# Side-chain swaps in a minibinder against a Bradyrhizobium SseB C-terminal domain-containing protein

Target sequence: MLHQFSVPDITFLGEQDGPAEQRLKEALAVLLRLDATVTRAYLARVIYDGSTSGVMLGLLTDDEEESPKLAEQLGKAFAVLFNTEDHLDIVFLSGELDAEISDACPPFYDRHAGRH

Starting minibinder: ELVVVEVEVEDDDDDYVFILRLGDGRIIVVRARGFEPLMLILRELRRERRGRRPWLILRFRFRVEREE

Co-folded model of the target and the binder:
Amino acid sequence: MLHQFSVPDITFLGEQDGPAEQRLKEALAVLLRLDATVTRAYLARVIYDGSTSGVMLGLLTDDEEESPKLAEQLGKAFAVLFNTEDHLDIVFLSGELDAEISDACPPFYDRHAGRH
Amino acid sequence: ELVVVEVEVEDDDDDYVFILRLGDGRIIVVRARGFEPLMLILRELRRERRGRRPWLILRFRFRVEREE
């Protein structure tokens, strides 16, 4: 069987929001401002493979740079604010995924927001 | 290729279980203090792929349902 762990089909449903999510976005934005490599961040409700729902923190970085240390810091901030029943998928976006997620969801963090 | 890393935070901030699900079907489970062991594994995986970066999902979970 060649049913391997391929890239899942991702449907972006829209921005994940609510009072708790707003507090999360505010806390994450503080951390993201301290990191010079992230250009945009999204918090999106997703469905994987047409059936499994989740919440994705999508990070667009310079040159698609990945920073697992940054992901650790953001994941710990999530843990402080949310119950242990939840999970968060942290993904460093390709340009293709950034285009898809941006069509469904505005970024909650944008390094260039001063131009708005 | 896809690498999914499930990160389970145990009873405190620095105890992790990393479950790496690789695109070829391999599963690697690591218990560690801190994130540094994961960083080393990811660096070695990149070396195996001759610098080619895998598509990575880091799934943070907490042990809510640890009752036995």

## The site

The target, an SseB C-terminal domain-containing protein from Bradyrhizobium, presents a strand edge beside a helix. The fourth strand of the 68-residue binder pairs with this edge, its Leu58 and Phe60 forming backbone hydrogen bonds with target Ile90 and Leu88, respectively. The binder's helix rests on target Pro68, while binder Tyr16 and Asp14 engage target Glu72 and Lys76.

All structures and outcomes here are computational predictions, and none has been confirmed by experiment. Each variant carries swaps in the binder and is compared with the parent, the best design up to that point.

## The pairing strand and the N-terminal region

Asp11→Pro + Trp55→Leu is predicted to be beneficial, and both swaps are carried forward. In its loop, Asp11 has no lasting partner, whereas proline lies against target Val80. On the pairing strand, Trp55 covers target Val7, Pro8, Ile10 and Leu97, which the smaller leucine only grazes. Binder Phe60 also gains target Phe78, and binder Phe62 gains target Phe82 and Asn83. A stiffer loop or a better seated strand could be responsible, but neither swap can be credited alone.

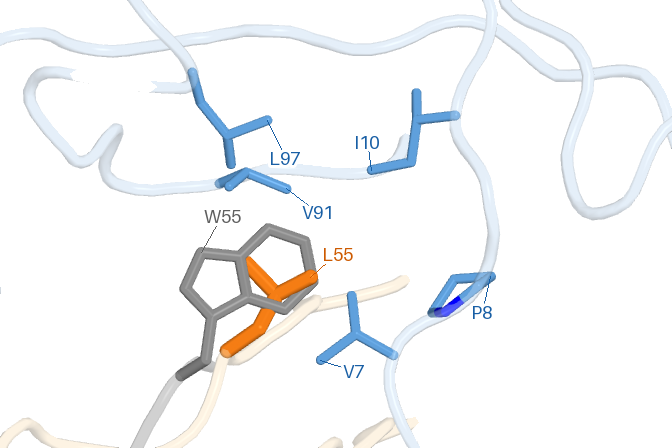
Trp55→Leu, with the old side chain in gray, the new one in orange, and target Val7, Pro8, Ile10, Val91 and Leu97 in blue. Throughout, dashed lines are the polar contacts of just the one model drawn; the text goes by what most predictions agree on, which may be fewer bonds.

Glu1→Met ranks lower and is dropped. The terminal glutamate brushes target Ser6 and Val7, and methionine brushes only Val7. Elsewhere, binder Arg53 loses its hydrogen bond to the backbone of target Glu64 and its packing against target Glu66, while binder Phe62 leaves target Phe78. These losses may matter, although the local contacts do not explain how they arise.

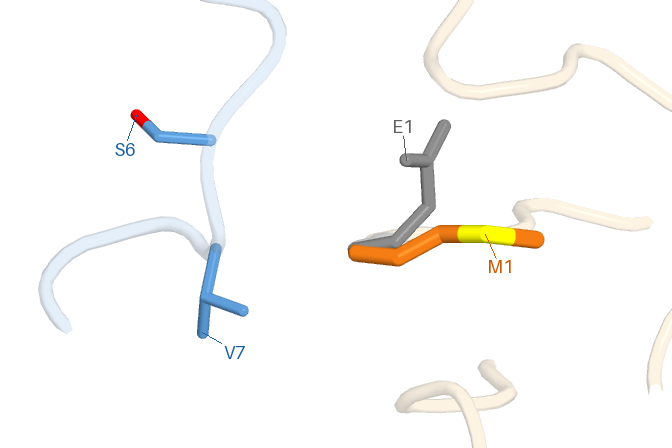
Glu1→Met beside target Ser6 and Val7.

Leu55→Val + Phe60→Gln is expected to be a far weaker binder, so the parent stays. In the parent, Leu55 makes only light contact, while the Phe60 ring sits against target Gly75, Phe78 and Ile90. The variant cannot be placed reliably on the target, leaving its contacts unknown. Putting a polar amide in that nonpolar patch is a plausible cause, but the shorter side chain at position 55 may contribute.

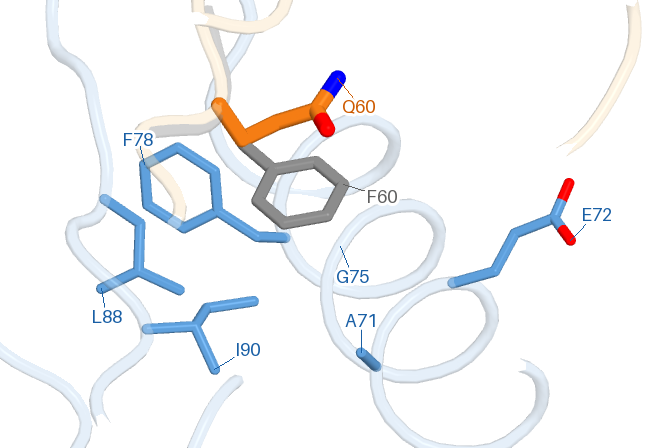
Phe60→Gln among target Ala71, Glu72, Gly75, Phe78, Leu88 and Ile90.

With Phe62→Arg, the modelled interaction gets stronger, and this variant becomes the parent. At the end of the pairing strand, phenylalanine touches target Phe78, Ala79, Phe82, Asn83 and Thr84. Arginine keeps Ala79 and Thr84 and adds a hydrogen bond to the Ala79 backbone. Carbonyls near the end of a helix often lack partners, so a long hydrogen-bond donor may suit this spot better than a ring. Other packing shifts too: binder Val9, Arg61 and Val64 gain target Lys76, His87 and Thr84, respectively, while binder Arg59 and Phe60 ease away from target Asp89 and Phe78.

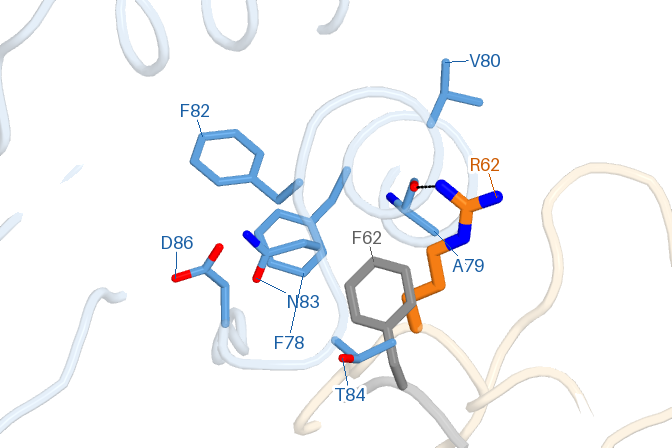
Phe62→Arg with target Phe78, Ala79, Val80, Phe82, Asn83, Thr84 and Asp86.

Leu56→Val is predicted to be neutral and is not kept. Both side chains on the pairing strand only skim target Ile90 and Val91. Valine gives up a faint contact with target Glu66, and binder Val9 picks up target Ala79. The extra reach of leucine seems to add little here.

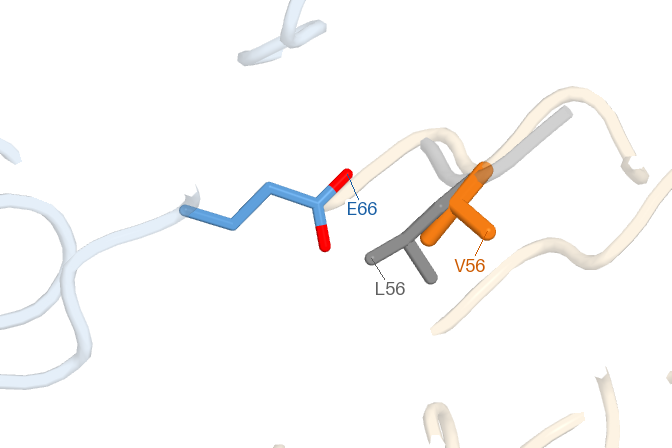
Leu56→Val near target Glu66.

## Loops and strand side chains

The Gly23→Ala variant is predicted to bind more weakly, and glycine stays. This loop residue lightly touches target Gln4 and Phe5, whereas alanine holds no consistent contact. Binder Arg53 also loses a salt bridge to target Glu64, and new packing of binder Leu55 on target Leu97 and binder Arg59 on target Asp89 does not compensate. Glycine may permit a turn that alanine strains.

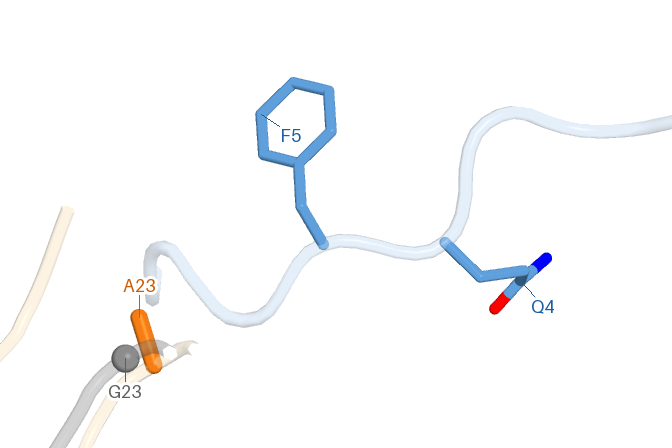
Gly23→Ala beside target Gln4 and Phe5.

Ile57→Leu is predicted to be deleterious and is set aside. Both isomers lie against target Tyr48, Asp89 and Val91, and binder Arg59 gains packing on target Asp89, so the contacts offer no clear explanation. The β-branched isoleucine generally favors strand geometry and may hold the pairing strand in better shape.

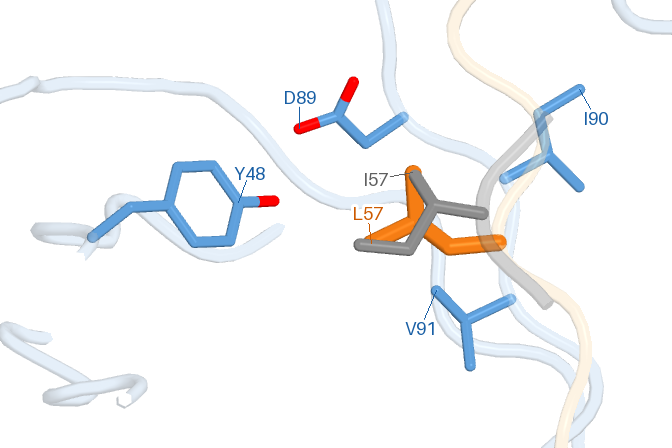
Ile57→Leu with target Tyr48, Asp89, Ile90 and Val91.

Val64→His ranks about level with the parent, which is retained. Either residue rests on target Thr84 from the loop after the pairing strand, suggesting that this peripheral contact tolerates differences in size and polarity.

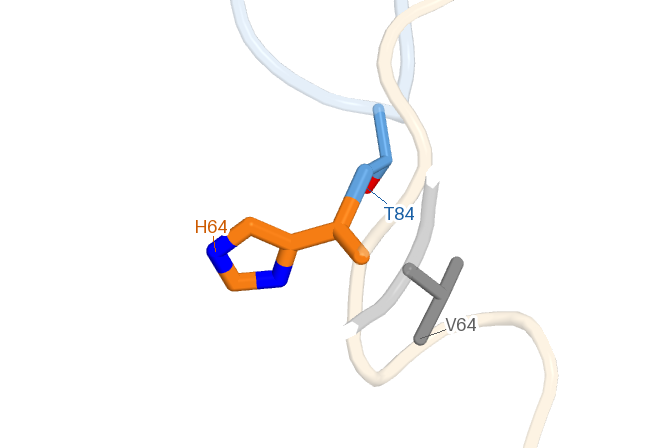
Val64→His next to target Thr84.

With Arg61→Leu, the modelled interaction gets weaker, and arginine is kept. Leucine still meets target His87 from the pairing strand, but binder Val64 loses target Thr84, even as binder Arg59 gains packing on target Asp89. A positive charge may better suit this target loop, which includes the acidic Glu85 and Asp86.

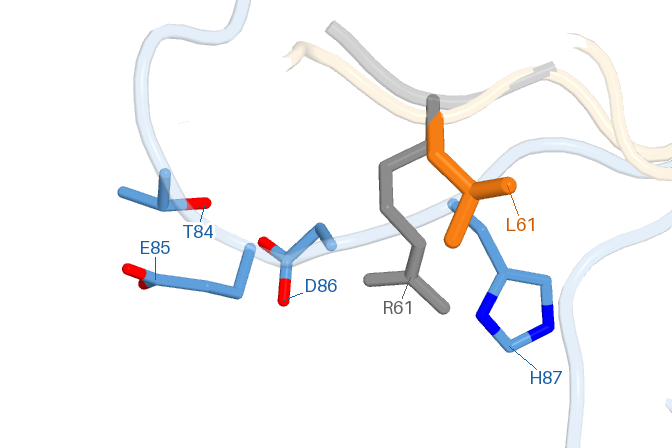
Arg61→Leu alongside target Thr84, Glu85, Asp86 and His87.

Leu22→Arg ranks lower and is discarded. Leucine, on the binder's second strand, only grazes target Gln4, and arginine finds no stable partner. So small a change in contact explains little, and the charge may instead disturb the binder's own packing.

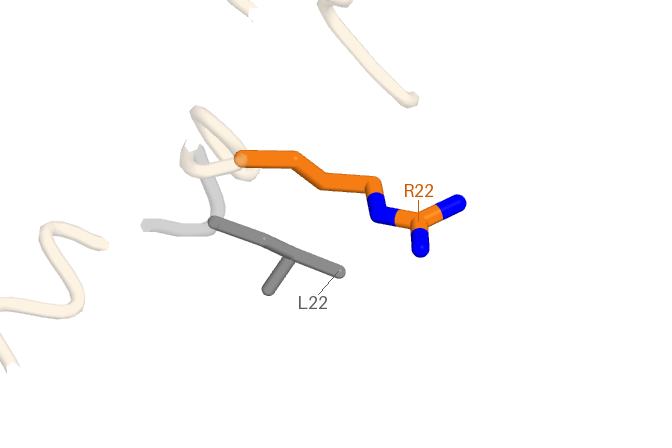
Leu22→Arg, with no target residue close enough to be drawn.

Leu22→Tyr is expected to be a weaker binder, so leucine remains. Tyrosine also fails to engage the target. Binder Leu2 and Arg62 lose packing on target Pro8 and Ala79, while binder Tyr16 and Arg59 gain it on target Lys76 and Asp89. Since both a charged and an aromatic replacement fare worse, the size and aliphatic shape of leucine may help position the surrounding structure.

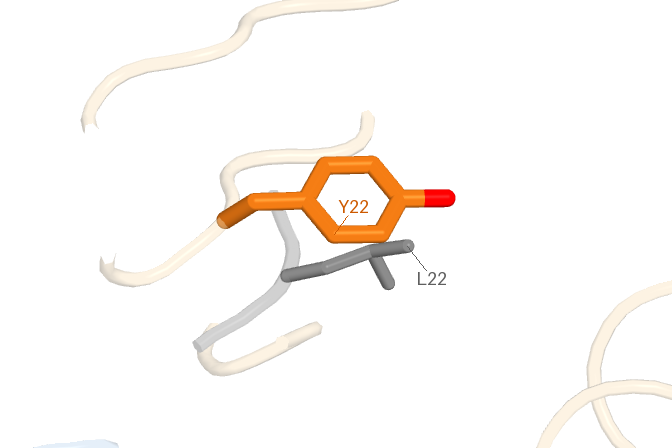
Leu22→Tyr, with no target residue near enough to appear.

## The helix and the polar rim

The Met39→Phe variant is predicted to bind more tightly and becomes the parent. From the binder's helix, methionine reaches only target Pro68, while phenylalanine spans target Glu66, Pro68 and Ala71. Binder Val9 also gains target Ala79. A broad, rigid ring probably covers the start of the target helix more fully than a slender, flexible chain.

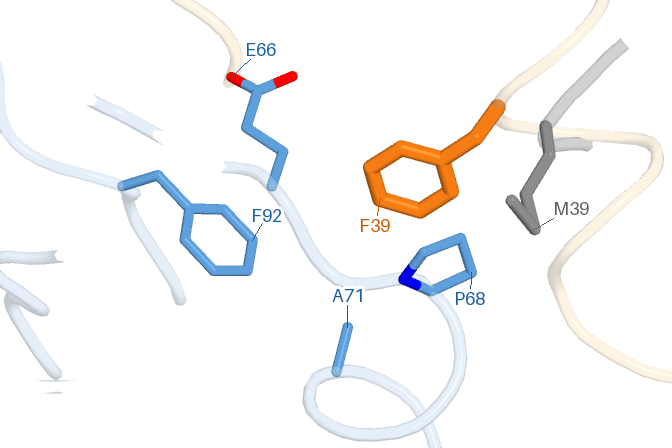
Met39→Phe with target Glu66, Pro68, Ala71 and Phe92.

Arg62→Lys leaves the modelled interaction essentially unchanged, and arginine stays. Lysine preserves the hydrogen bond to the backbone of target Ala79 and the packing on target Ala79 and Thr84, and it adds target Asn83. This fits the idea that the position favors a long, positively charged donor, with either residue able to serve.

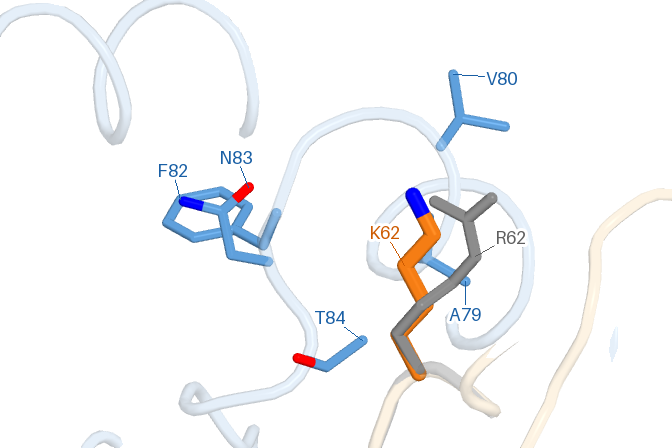
Arg62→Lys among target Ala79, Val80, Phe82, Asn83 and Thr84.

Phe35→Ile is predicted to be deleterious and is not adopted. One helical turn from binder Phe39, this ring covers target Pro68, Ala71 and Glu72. Isoleucine misses Ala71, and binder Phe39 and Val9 lose target Glu66 and Ala79, respectively. The two rings may form a continuous surface that the shorter, branched residue interrupts.

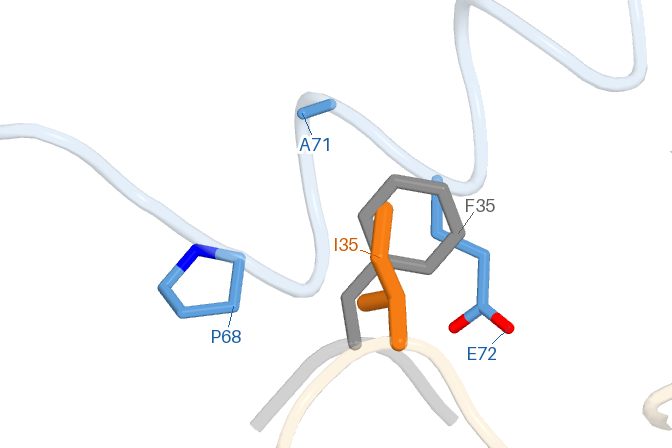
Phe35→Ile beside target Pro68, Ala71 and Glu72.

Tyr16→Asp + Arg46→Lys ranks far lower, and neither swap is kept. On the second strand, tyrosine lies against target Glu72 and hydrogen-bonds to it. Aspartate instead puts a like charge beside that glutamate, although it forms a salt bridge with target Lys76. In the helix, Arg46 forms a salt bridge with target Glu66 that lysine fails to maintain. Binder Pro11 also loses its backbone hydrogen bond to target Lys76, and binder Val9 leaves target Ala79. Repulsion and the lost salt bridge could both contribute, and their shares cannot be separated.

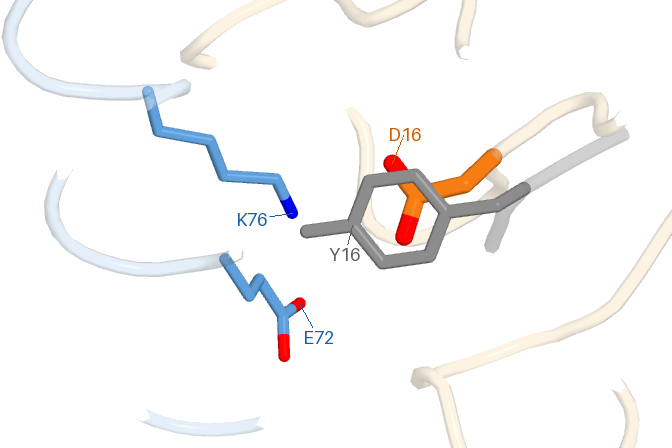
Tyr16→Asp with target Glu72 and Lys76.

Arg59→His is predicted to be neutral, leaving the parent in place. On the pairing strand, histidine keeps the contact with target His87 and replaces the salt bridge to target Asp89 with a hydrogen bond. Binder Leu2 gains target Gln4 and Ser6, and binder Phe39 gains target Phe92. A polar partner for the aspartate may suffice without a full charge.

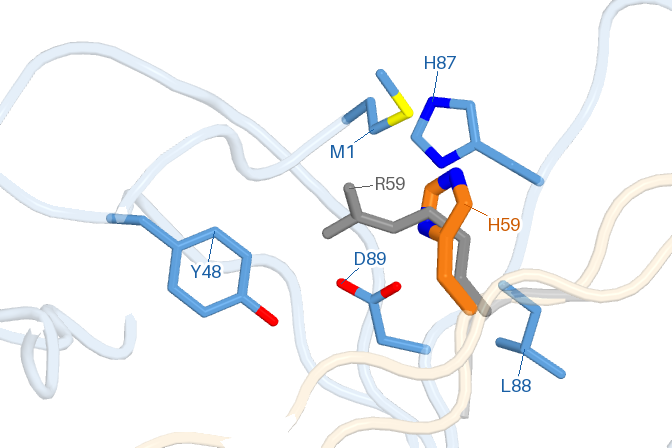
Arg59→His among target Met1, Tyr48, His87, Leu88 and Asp89.

## The whole interface

The best design carries Asp11→Pro + Met39→Phe + Trp55→Leu + Phe62→Arg. It ranks far higher than the starting design, and its interface is predicted with confidence.

Final minibinder: ELVVVEVEVEPDDDDYVFILRLGDGRIIVVRARGFEPLFLILRELRRERRGRRPLLILRFRRRVEREE

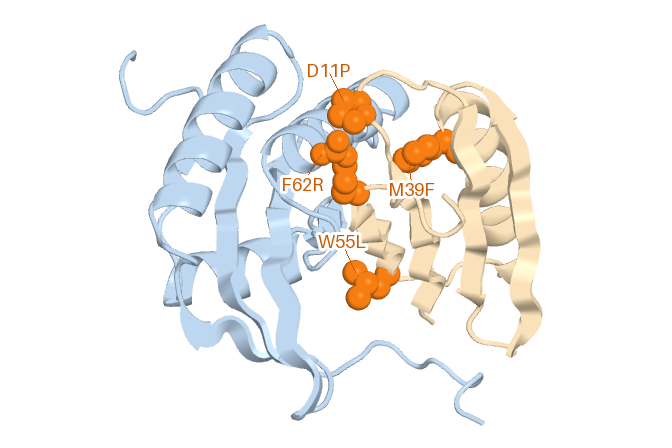
The final complex, with the target in pale blue, the binder in pale orange, and side chains that differ from the start as orange spheres.

The predictions favor a binder that pairs a strand with target Leu88 and Ile90 through binder positions 60 and 58. Along that strand, they favor isoleucine at 57, a polar partner for target Asp89 at 59, arginine over leucine at 61, and arginine or lysine at 62 to reach the backbone of target Ala79. In the binder's helix, aromatic rings at 35 and 39 are preferred for covering target Pro68 and Ala71. Binder positions 56 and 64 tolerate the alternatives tried.

Paired swaps give less direct support for binder Pro11 with Leu55, for a nonpolar ring at 60, and for binder Tyr16 and Arg46 opposite target Glu72 and Glu66. With the same caution, they argue against a polar residue at 60 or an acid at 16. The predictions also favor leaving binder Glu1, Leu22 and Gly23 alone: although these make little contact in the parents tested, every replacement tried ranks lower.